The target is Cyclase, or possibly one domain of it: MAYILVRHDVENFDEWKPHFDDHDDFRVESGQQSYQLYRTESDPNALVMLFEFDTMANARSFAQSDDLREKMTEAGVQGEPEIAYLEQIAAKTGTEQSA

The starting binder is: SDEAAALNQQLIEAARRGDKDEAGRTSPRLIEAWRRDPASISDLQSDIERNQLLAERHPKLADNFRAVVEELQVQLREAQQ

The predicted pose of the binder on its target:
Amino acid sequence: MAYILVRHDVENFDEWKPHFDDHDDFRVESGQQSYQLYRTESDPNALVMLFEFDTMANARSFAQSDDLREKMTEAGVQGEPEIAYLEQIAAKTGTEQSA
Amino acid sequence: SDEAAALNQQLIEAARRGDKDEAGRTSPRLIEAWRRDPASISDLQSDIERNQLLAERHPKLADNFRAVVEELQVQLREAQQ
């Protein structure tokens, strides 16, 4: 599994979120396995996202795609996103739940 | 490889536009890129699953995605020998 950490500001979160949700089908087709979306506590329009991808090559190709750039502009993303390509080297879950 | 991943992304974008001519040009290039630089077993399994999903979601271009799956399945079988 590969990860992309993305940080960017948006003009208006309520306008941005529907675009983000509508884009999920393309992200899944491009190799997205899951995501976590965060709002900065002190600035709710400063967003942080952690995307899990099936391979690092697919993660890079998605992040560099023209479609993503177009969608970010349509959604009101401001400035250049900060992007980091990550490998997970450790993780710990808090509490396991039985079915 | 990065080349194969970029070509697979192009094929996805062609499928979303319904561009059969671009898809027909792209899938052979993608197969050739994978032949030049085969993926690891785990990456092959992931890319097989993803291209099977793409064939299901894009029935008009299913043959292009299935051709990719067939090549990757051959490579997976060879890698497991």

All structures and outcomes here are computed predictions, and none comes from an experiment.

## Candidate 1

Do the binder mutations Asp43 to Thr and Arg50 to Lys strengthen or weaken the complex?

They are predicted to weaken it greatly, leaving no reliable pose. In the binder's third helix, Asp43 rests against target Thr55, while Arg50 forms a salt bridge with target Asp54 and hydrogen bonds with target Asn58 and the backbone of target Glu29. Lysine keeps the charge but probably cannot replace arginine's branched set of donors, though either mutation could be responsible.

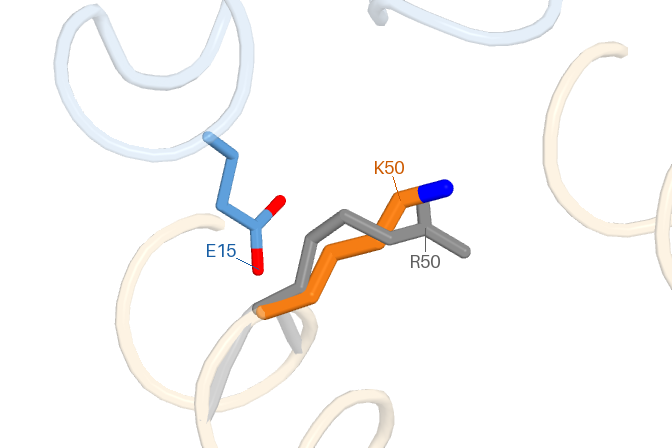
Arg50 to Lys, with the old binder overlaid on the new pose, shows the old side chain in gray, the new in orange and target Glu15 in blue. These views use one predicted model apiece and draw its polar contacts as dashes; the text counts only contacts that most of the models share.

## Candidate 2

How does Ala5 to Met with Ile12 to Met compare with the parent sequence in affinity?

It falls far short in predicted affinity and cannot be placed with confidence. In the first helix, Ala5 sits against target Ala57, and Ile12 against target Phe26 and Glu29. Longer, more flexible methionines may fit these spots poorly.

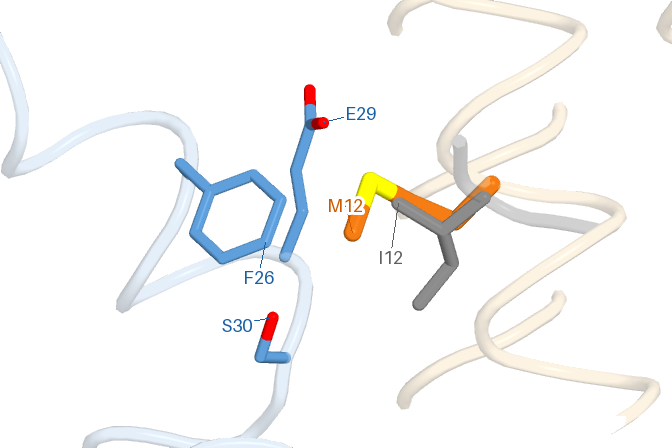
Ile12 to Met is shown with target Phe26, Glu29 and Ser30.

## Candidate 3

If Ala6 to Arg were the only difference from the parent sequence, would binding remain the same?

Yes, predicted binding is about the same, and the mutation is not kept. Both residues make a backbone hydrogen bond with target Ser61, which plausibly depends little on the side chain.

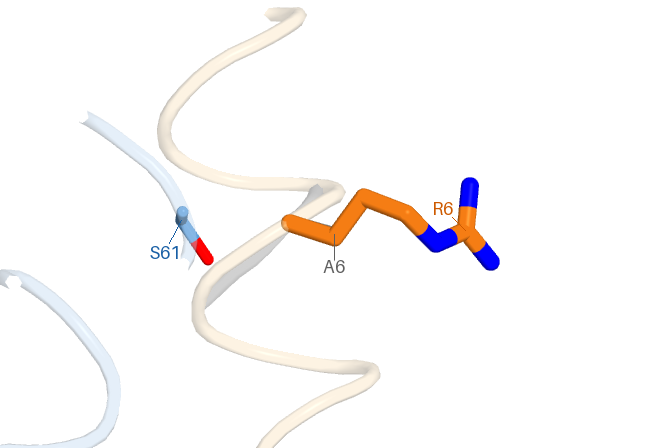
Ala6 to Arg appears beside target Ser61.

## Candidate 4

Is Ala5 to Val something I'd regret ordering?

Probably; predicted binding gets much worse. Alanine's contact with target Ala57 gives way to an uncertain pose. This single mutation suggests that there is room for a methyl group but not a branched side chain.

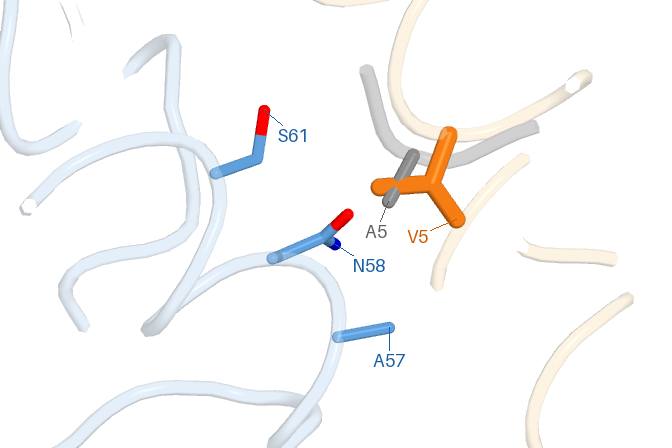
Ala5 to Val is shown with target Ala57, Asn58 and Ser61.

## Candidate 5

Can I order Ala5 to Leu, Leu53 to Gln and Leu54 to Lys without losing binding?

No, modelled binding drops sharply, and no dependable pose emerges. In the parent sequence, Leu53 only grazes target Val28, while Leu54 lies against target Glu29. Making them polar may cost packing, but crowding at binder position 5 could be explanation enough.

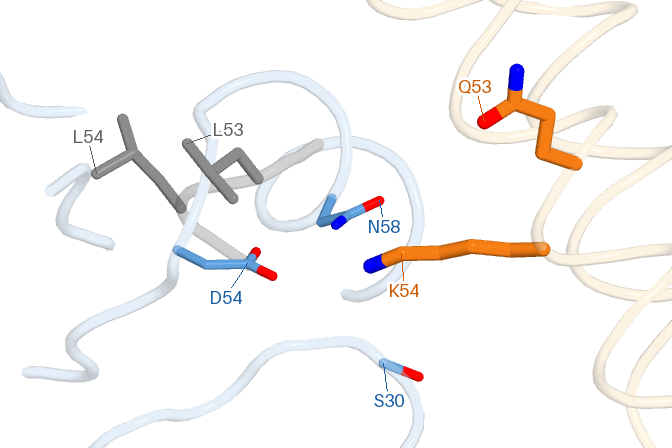
Leu54 to Lys and Leu53 to Gln appear with target Ser30, Asp54 and Asn58, with the old binder overlaid on the new pose.

## Candidate 6

What is the effect of Ala5 to Gln with Arg50 to His?

Very unfavourable: predicted binding suffers, and the binder's placement becomes doubtful. Glutamine adds bulk beside target Ala57, and histidine, short and mostly neutral, seems unlikely to link target Glu29, Asp54 and Asn58 as arginine does.

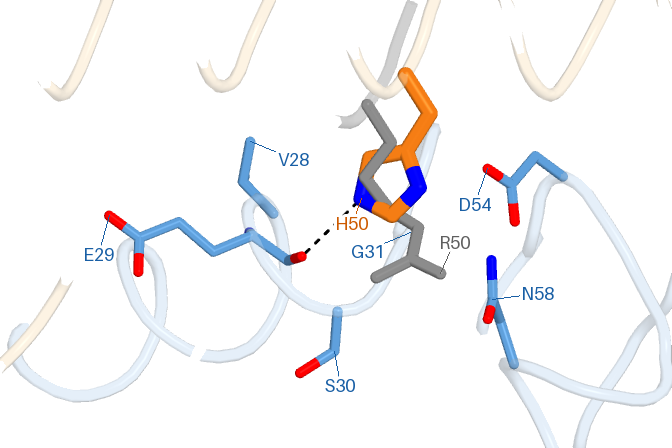
Arg50 to His is shown among target residues including Glu29, Asp54 and Asn58.

## Candidate 7

Do Ser46 to Ala and Val74 to Arg strengthen or weaken the complex?

They strengthen it in the prediction, and both enter the parent sequence. Binder position 46 rests against target Asp54 before and after, and alanine may steady the third helix. Position 74, in the fourth helix, has no lasting target contact either way, though positive charge may suit this acidic target. The contacts do not explain the gain or show which mutation supplies it.

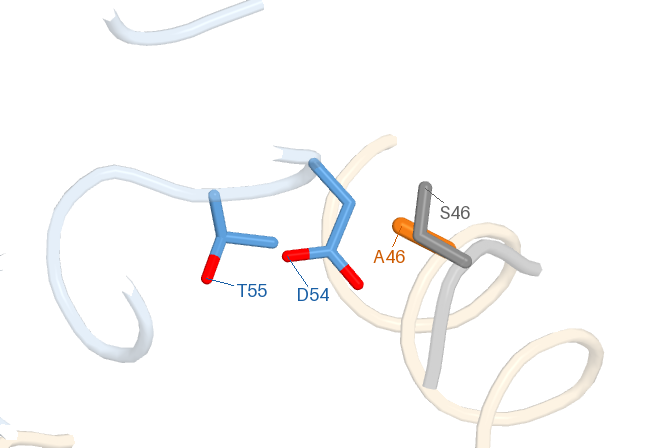
Ser46 to Ala appears with target Asp54 and Thr55.

## Candidate 8

How does Gln9 to Asn with Arg16 to Asn compare with the parent sequence?

It falls far short in computed affinity. Binder position 9 switches its hydrogen bond from target Ser30 to Ser61, and position 16 trades packing against target Phe26 for a hydrogen bond to target Glu29. Short polar side chains may be poor compensation for uncovering the aromatic ring.

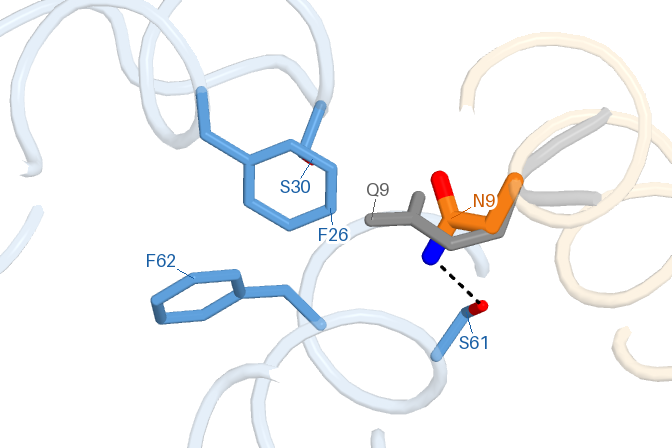
Gln9 to Asn is shown with target Phe26, Ser30, Ser61 and Phe62.

## Candidate 9

If Ile12 to Lys, Ala46 to Thr and Asp47 to Glu were the only differences, would binding remain the same?

No, it is predicted to decrease steeply, with no trustworthy pose. Lysine puts a charge where isoleucine covers target Phe26, threonine adds branching beside target Asp54, and glutamate lengthens an acid that hydrogen bonds to target Asn58. Any of these could contribute.

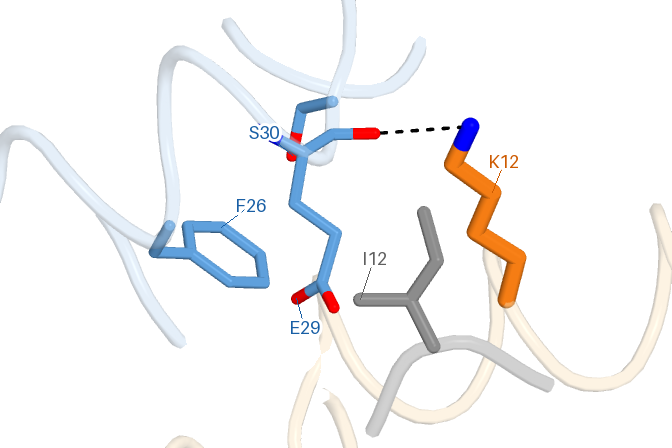
Ile12 to Lys appears with target Phe26, Glu29 and Ser30.

## Candidate 10

Is Gln9 to Leu something I'd regret ordering?

No, it improves predicted binding and joins the parent sequence. Glutamine's hydrogen bond to target Ser30 is replaced by leucine nestling against target Phe26 and Ser61. Extending the nonpolar patch beside binder Ile12 appears to be worth more than the lost bond.

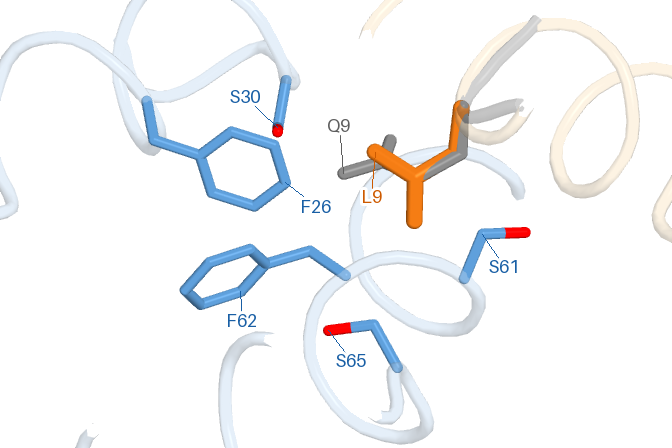
Gln9 to Leu is shown with target Phe26, Ser30, Ser61, Phe62 and Ser65.

## Candidate 11

Can I order Leu9 to Tyr, Leu54 to Arg and His58 to Lys without losing binding?

No, binding is expected to drop heavily, and the pose is unresolved. Tyrosine may be too large for leucine's place against target Phe26. Binder Leu54 and the loop residue His58 both touch target Glu29, the histidine also through a hydrogen bond, and positive charges may not replace that fit.

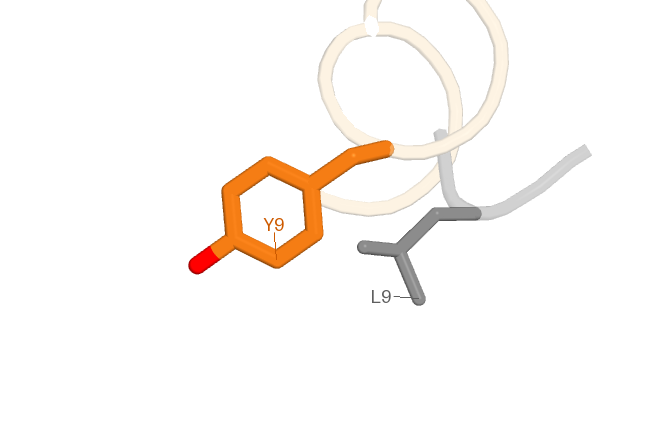
Leu9 to Tyr is shown with the old binder overlaid on the new pose and no target residue near enough to draw.

## Candidate 12

What is the effect of Ala6 to Arg on the current parent sequence?

Neutral: predicted binding is essentially unaltered, so alanine stays. The backbone hydrogen bond with target Ser61 again persists, and arginine adds no new contact.

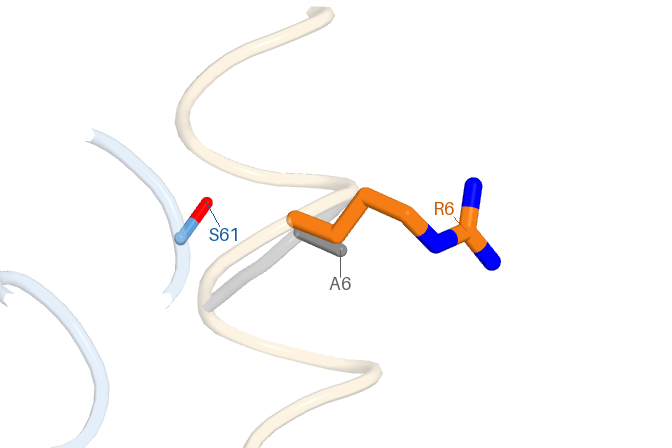
Ala6 to Arg is drawn with target Ser61.

## Candidate 13

Does Arg66 to Gln strengthen or weaken the complex?

It does neither in the prediction and is not kept. Neither residue at this fourth-helix position steadily touches the target. Elsewhere, binder Arg50 gains packing against target Glu29, without evident benefit.

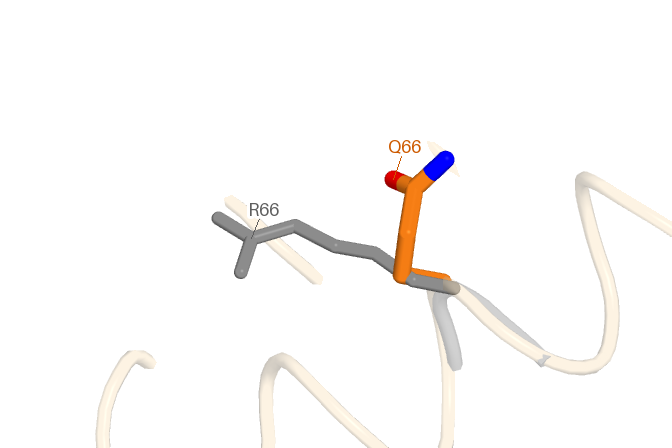
Arg66 to Gln appears with no target residue near enough to draw.

## Candidate 14

How does Asp47 to Asn with Leu54 to Ala compare with the parent sequence?

It falls short in predicted affinity. Asparagine keeps the hydrogen bond to target Asn58 and removes a negative charge near target Asp54, but alanine loses leucine's contact with target Glu29. Binder Arg50 also loses its salt bridge to target Asp54, while binder Arg57 gains a hydrogen bond to the backbone of target Asp25. Shortening Leu54 looks the likelier cause.

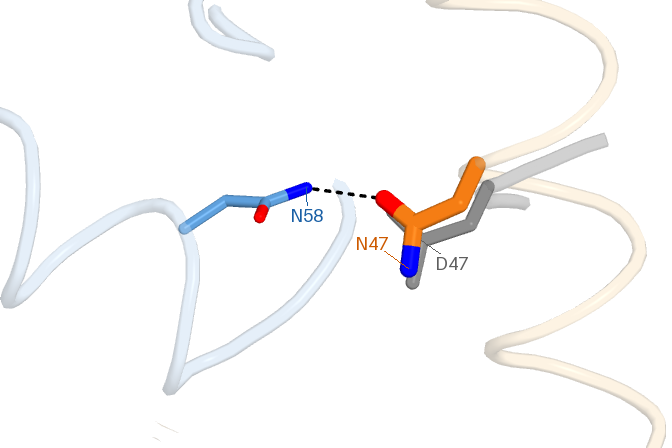
Asp47 to Asn is shown beside target Asn58.

## Candidate 15

If Ile12 to Thr, Arg16 to Ile and Asp47 to Leu were the only differences, would binding remain the same?

No, computed binding decreases greatly, and no convincing pose remains. Binder Ile12 and Arg16 both cover target Phe26, and Arg16 forms a salt bridge with target Glu29. Threonine offers less nonpolar surface, isoleucine has no charge, and leucine cannot make Asp47's hydrogen bond to target Asn58, so several losses may combine.

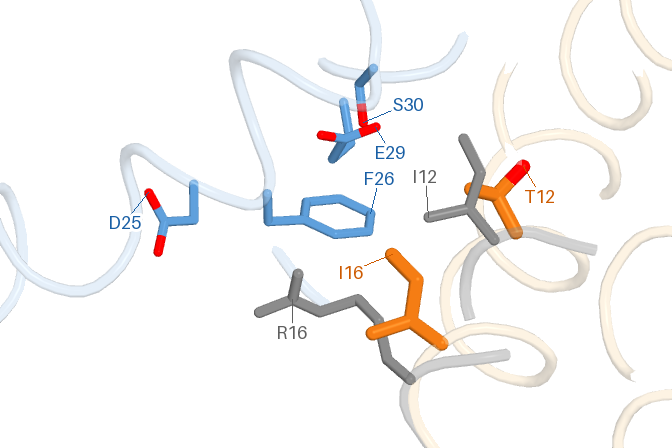
Arg16 to Ile and Ile12 to Thr appear with target Asp25, Phe26, Glu29 and Ser30.

## Candidate 16

Is Arg50 to Tyr something I'd regret ordering?

Probably; predicted binding gets far worse, and the binder has no assured placement. Arginine ties together target Glu29, Ser30, Asp54 and Asn58, which a rigid, neutral ring presumably cannot do. Here the loss traces to binder position 50 alone.

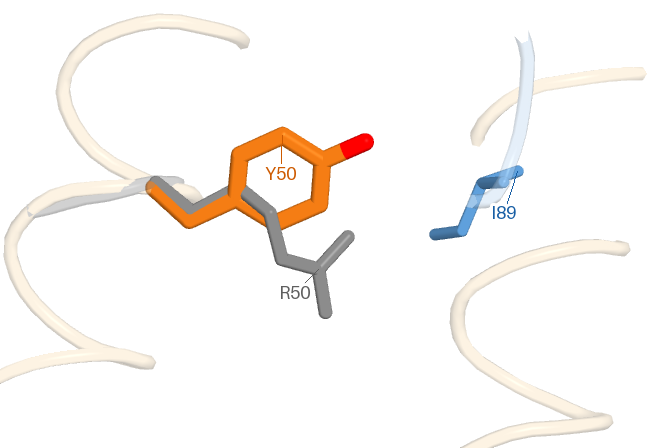
Arg50 to Tyr is shown with target Ile89, with the old binder overlaid on the new pose.

## Candidate 17

Can I order Asp47 to Asn alone without losing binding?

Yes, binding is expected to hold steady, though the parent sequence stays as it is. The hydrogen bond to target Asn58 survives, and removing the charge near target Asp54 brings no clear gain. This points to Leu54 to Ala as the liability in candidate 14.

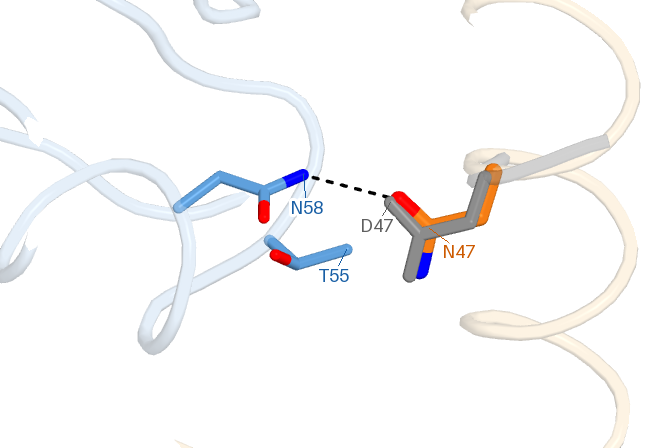
Asp47 to Asn appears with target Thr55 and Asn58.

## Candidate 18

What is the effect of Ala46 to Arg with Arg50 to Ala?

Strongly unfavourable: modelled binding suffers, and the pose is unreliable. Alanine cannot supply Arg50's salt bridge or hydrogen bonds. An arginine one turn away, although at a position facing target Asp54, apparently cannot stand in for it.

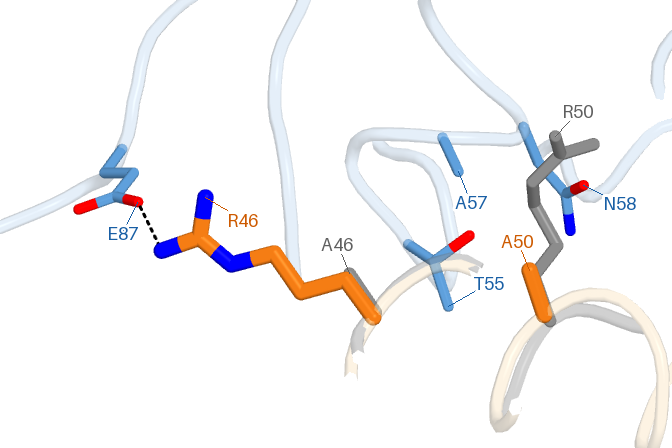
Arg50 to Ala and Ala46 to Arg appear with target Thr55, Ala57, Asn58 and Glu87, with the old binder overlaid on the new pose.

## Candidate 19

Do Ala6 to Arg, Asp47 to Asn and Glu49 to Arg strengthen or weaken the complex?

They are predicted to strengthen it, and all three are kept. Arg6 now only brushes target Ser61, Asn47 retains the hydrogen bond to target Asn58, and binder position 49 has no steady target contact before or after. The first two mutations are neutral singly and the third is untested alone, so none can take the credit. Direct contacts do not explain the gain, but each makes the binder more positive, which may suit the acidic target.

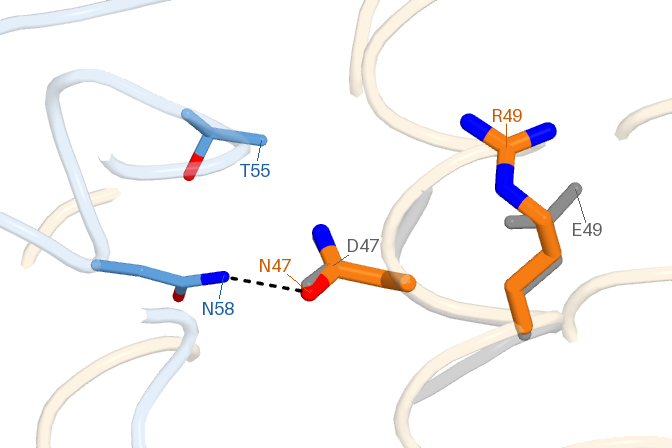
Asp47 to Asn and Glu49 to Arg are shown with target Thr55 and Asn58.

## The resulting binder

Candidate 19 is the best overall, with far better predicted binding than the start. It carries Ala6 to Arg, Gln9 to Leu, Ser46 to Ala, Asp47 to Asn, Glu49 to Arg and Val74 to Arg.

Its sequence is: SDEAARLNLQLIEAARRGDKDEAGRTSPRLIEAWRRDPASISDLQANIRRNQLLAERHPKLADNFRAVVEELQRQLREAQQ

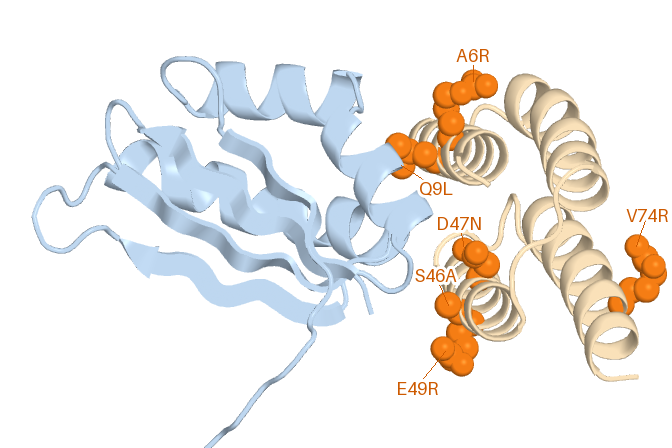
The final complex shows the target in pale blue and the binder in pale orange, with side chains that differ from the start as orange spheres.

## What does this target want from a binder?

In the binder's first helix, the predictions favor a small alanine at position 5 against target Ala57, and aliphatic Leu9 and Ile12 against target Phe26, flanked by binder Glu13 and Arg16. In the third helix and following loop, they favor Arg50 linking target Glu29, Asp54 and Asn58, a hydrogen-bonding Asn or Asp at position 47, and Leu54 and His58 against target Glu29. Salt bridges from binder Asp2 to target Arg60, and from binder Arg57 to target Asp25 and Glu29, are present but untested.

Added positive charge outside the central contacts accompanies predicted gains, though only in combined mutations. The clearest things to avoid are enlarging binder Ala5 and replacing Arg50. Shortening Leu54 or reducing the nonpolar cover on target Phe26 also looks costly, on less direct evidence.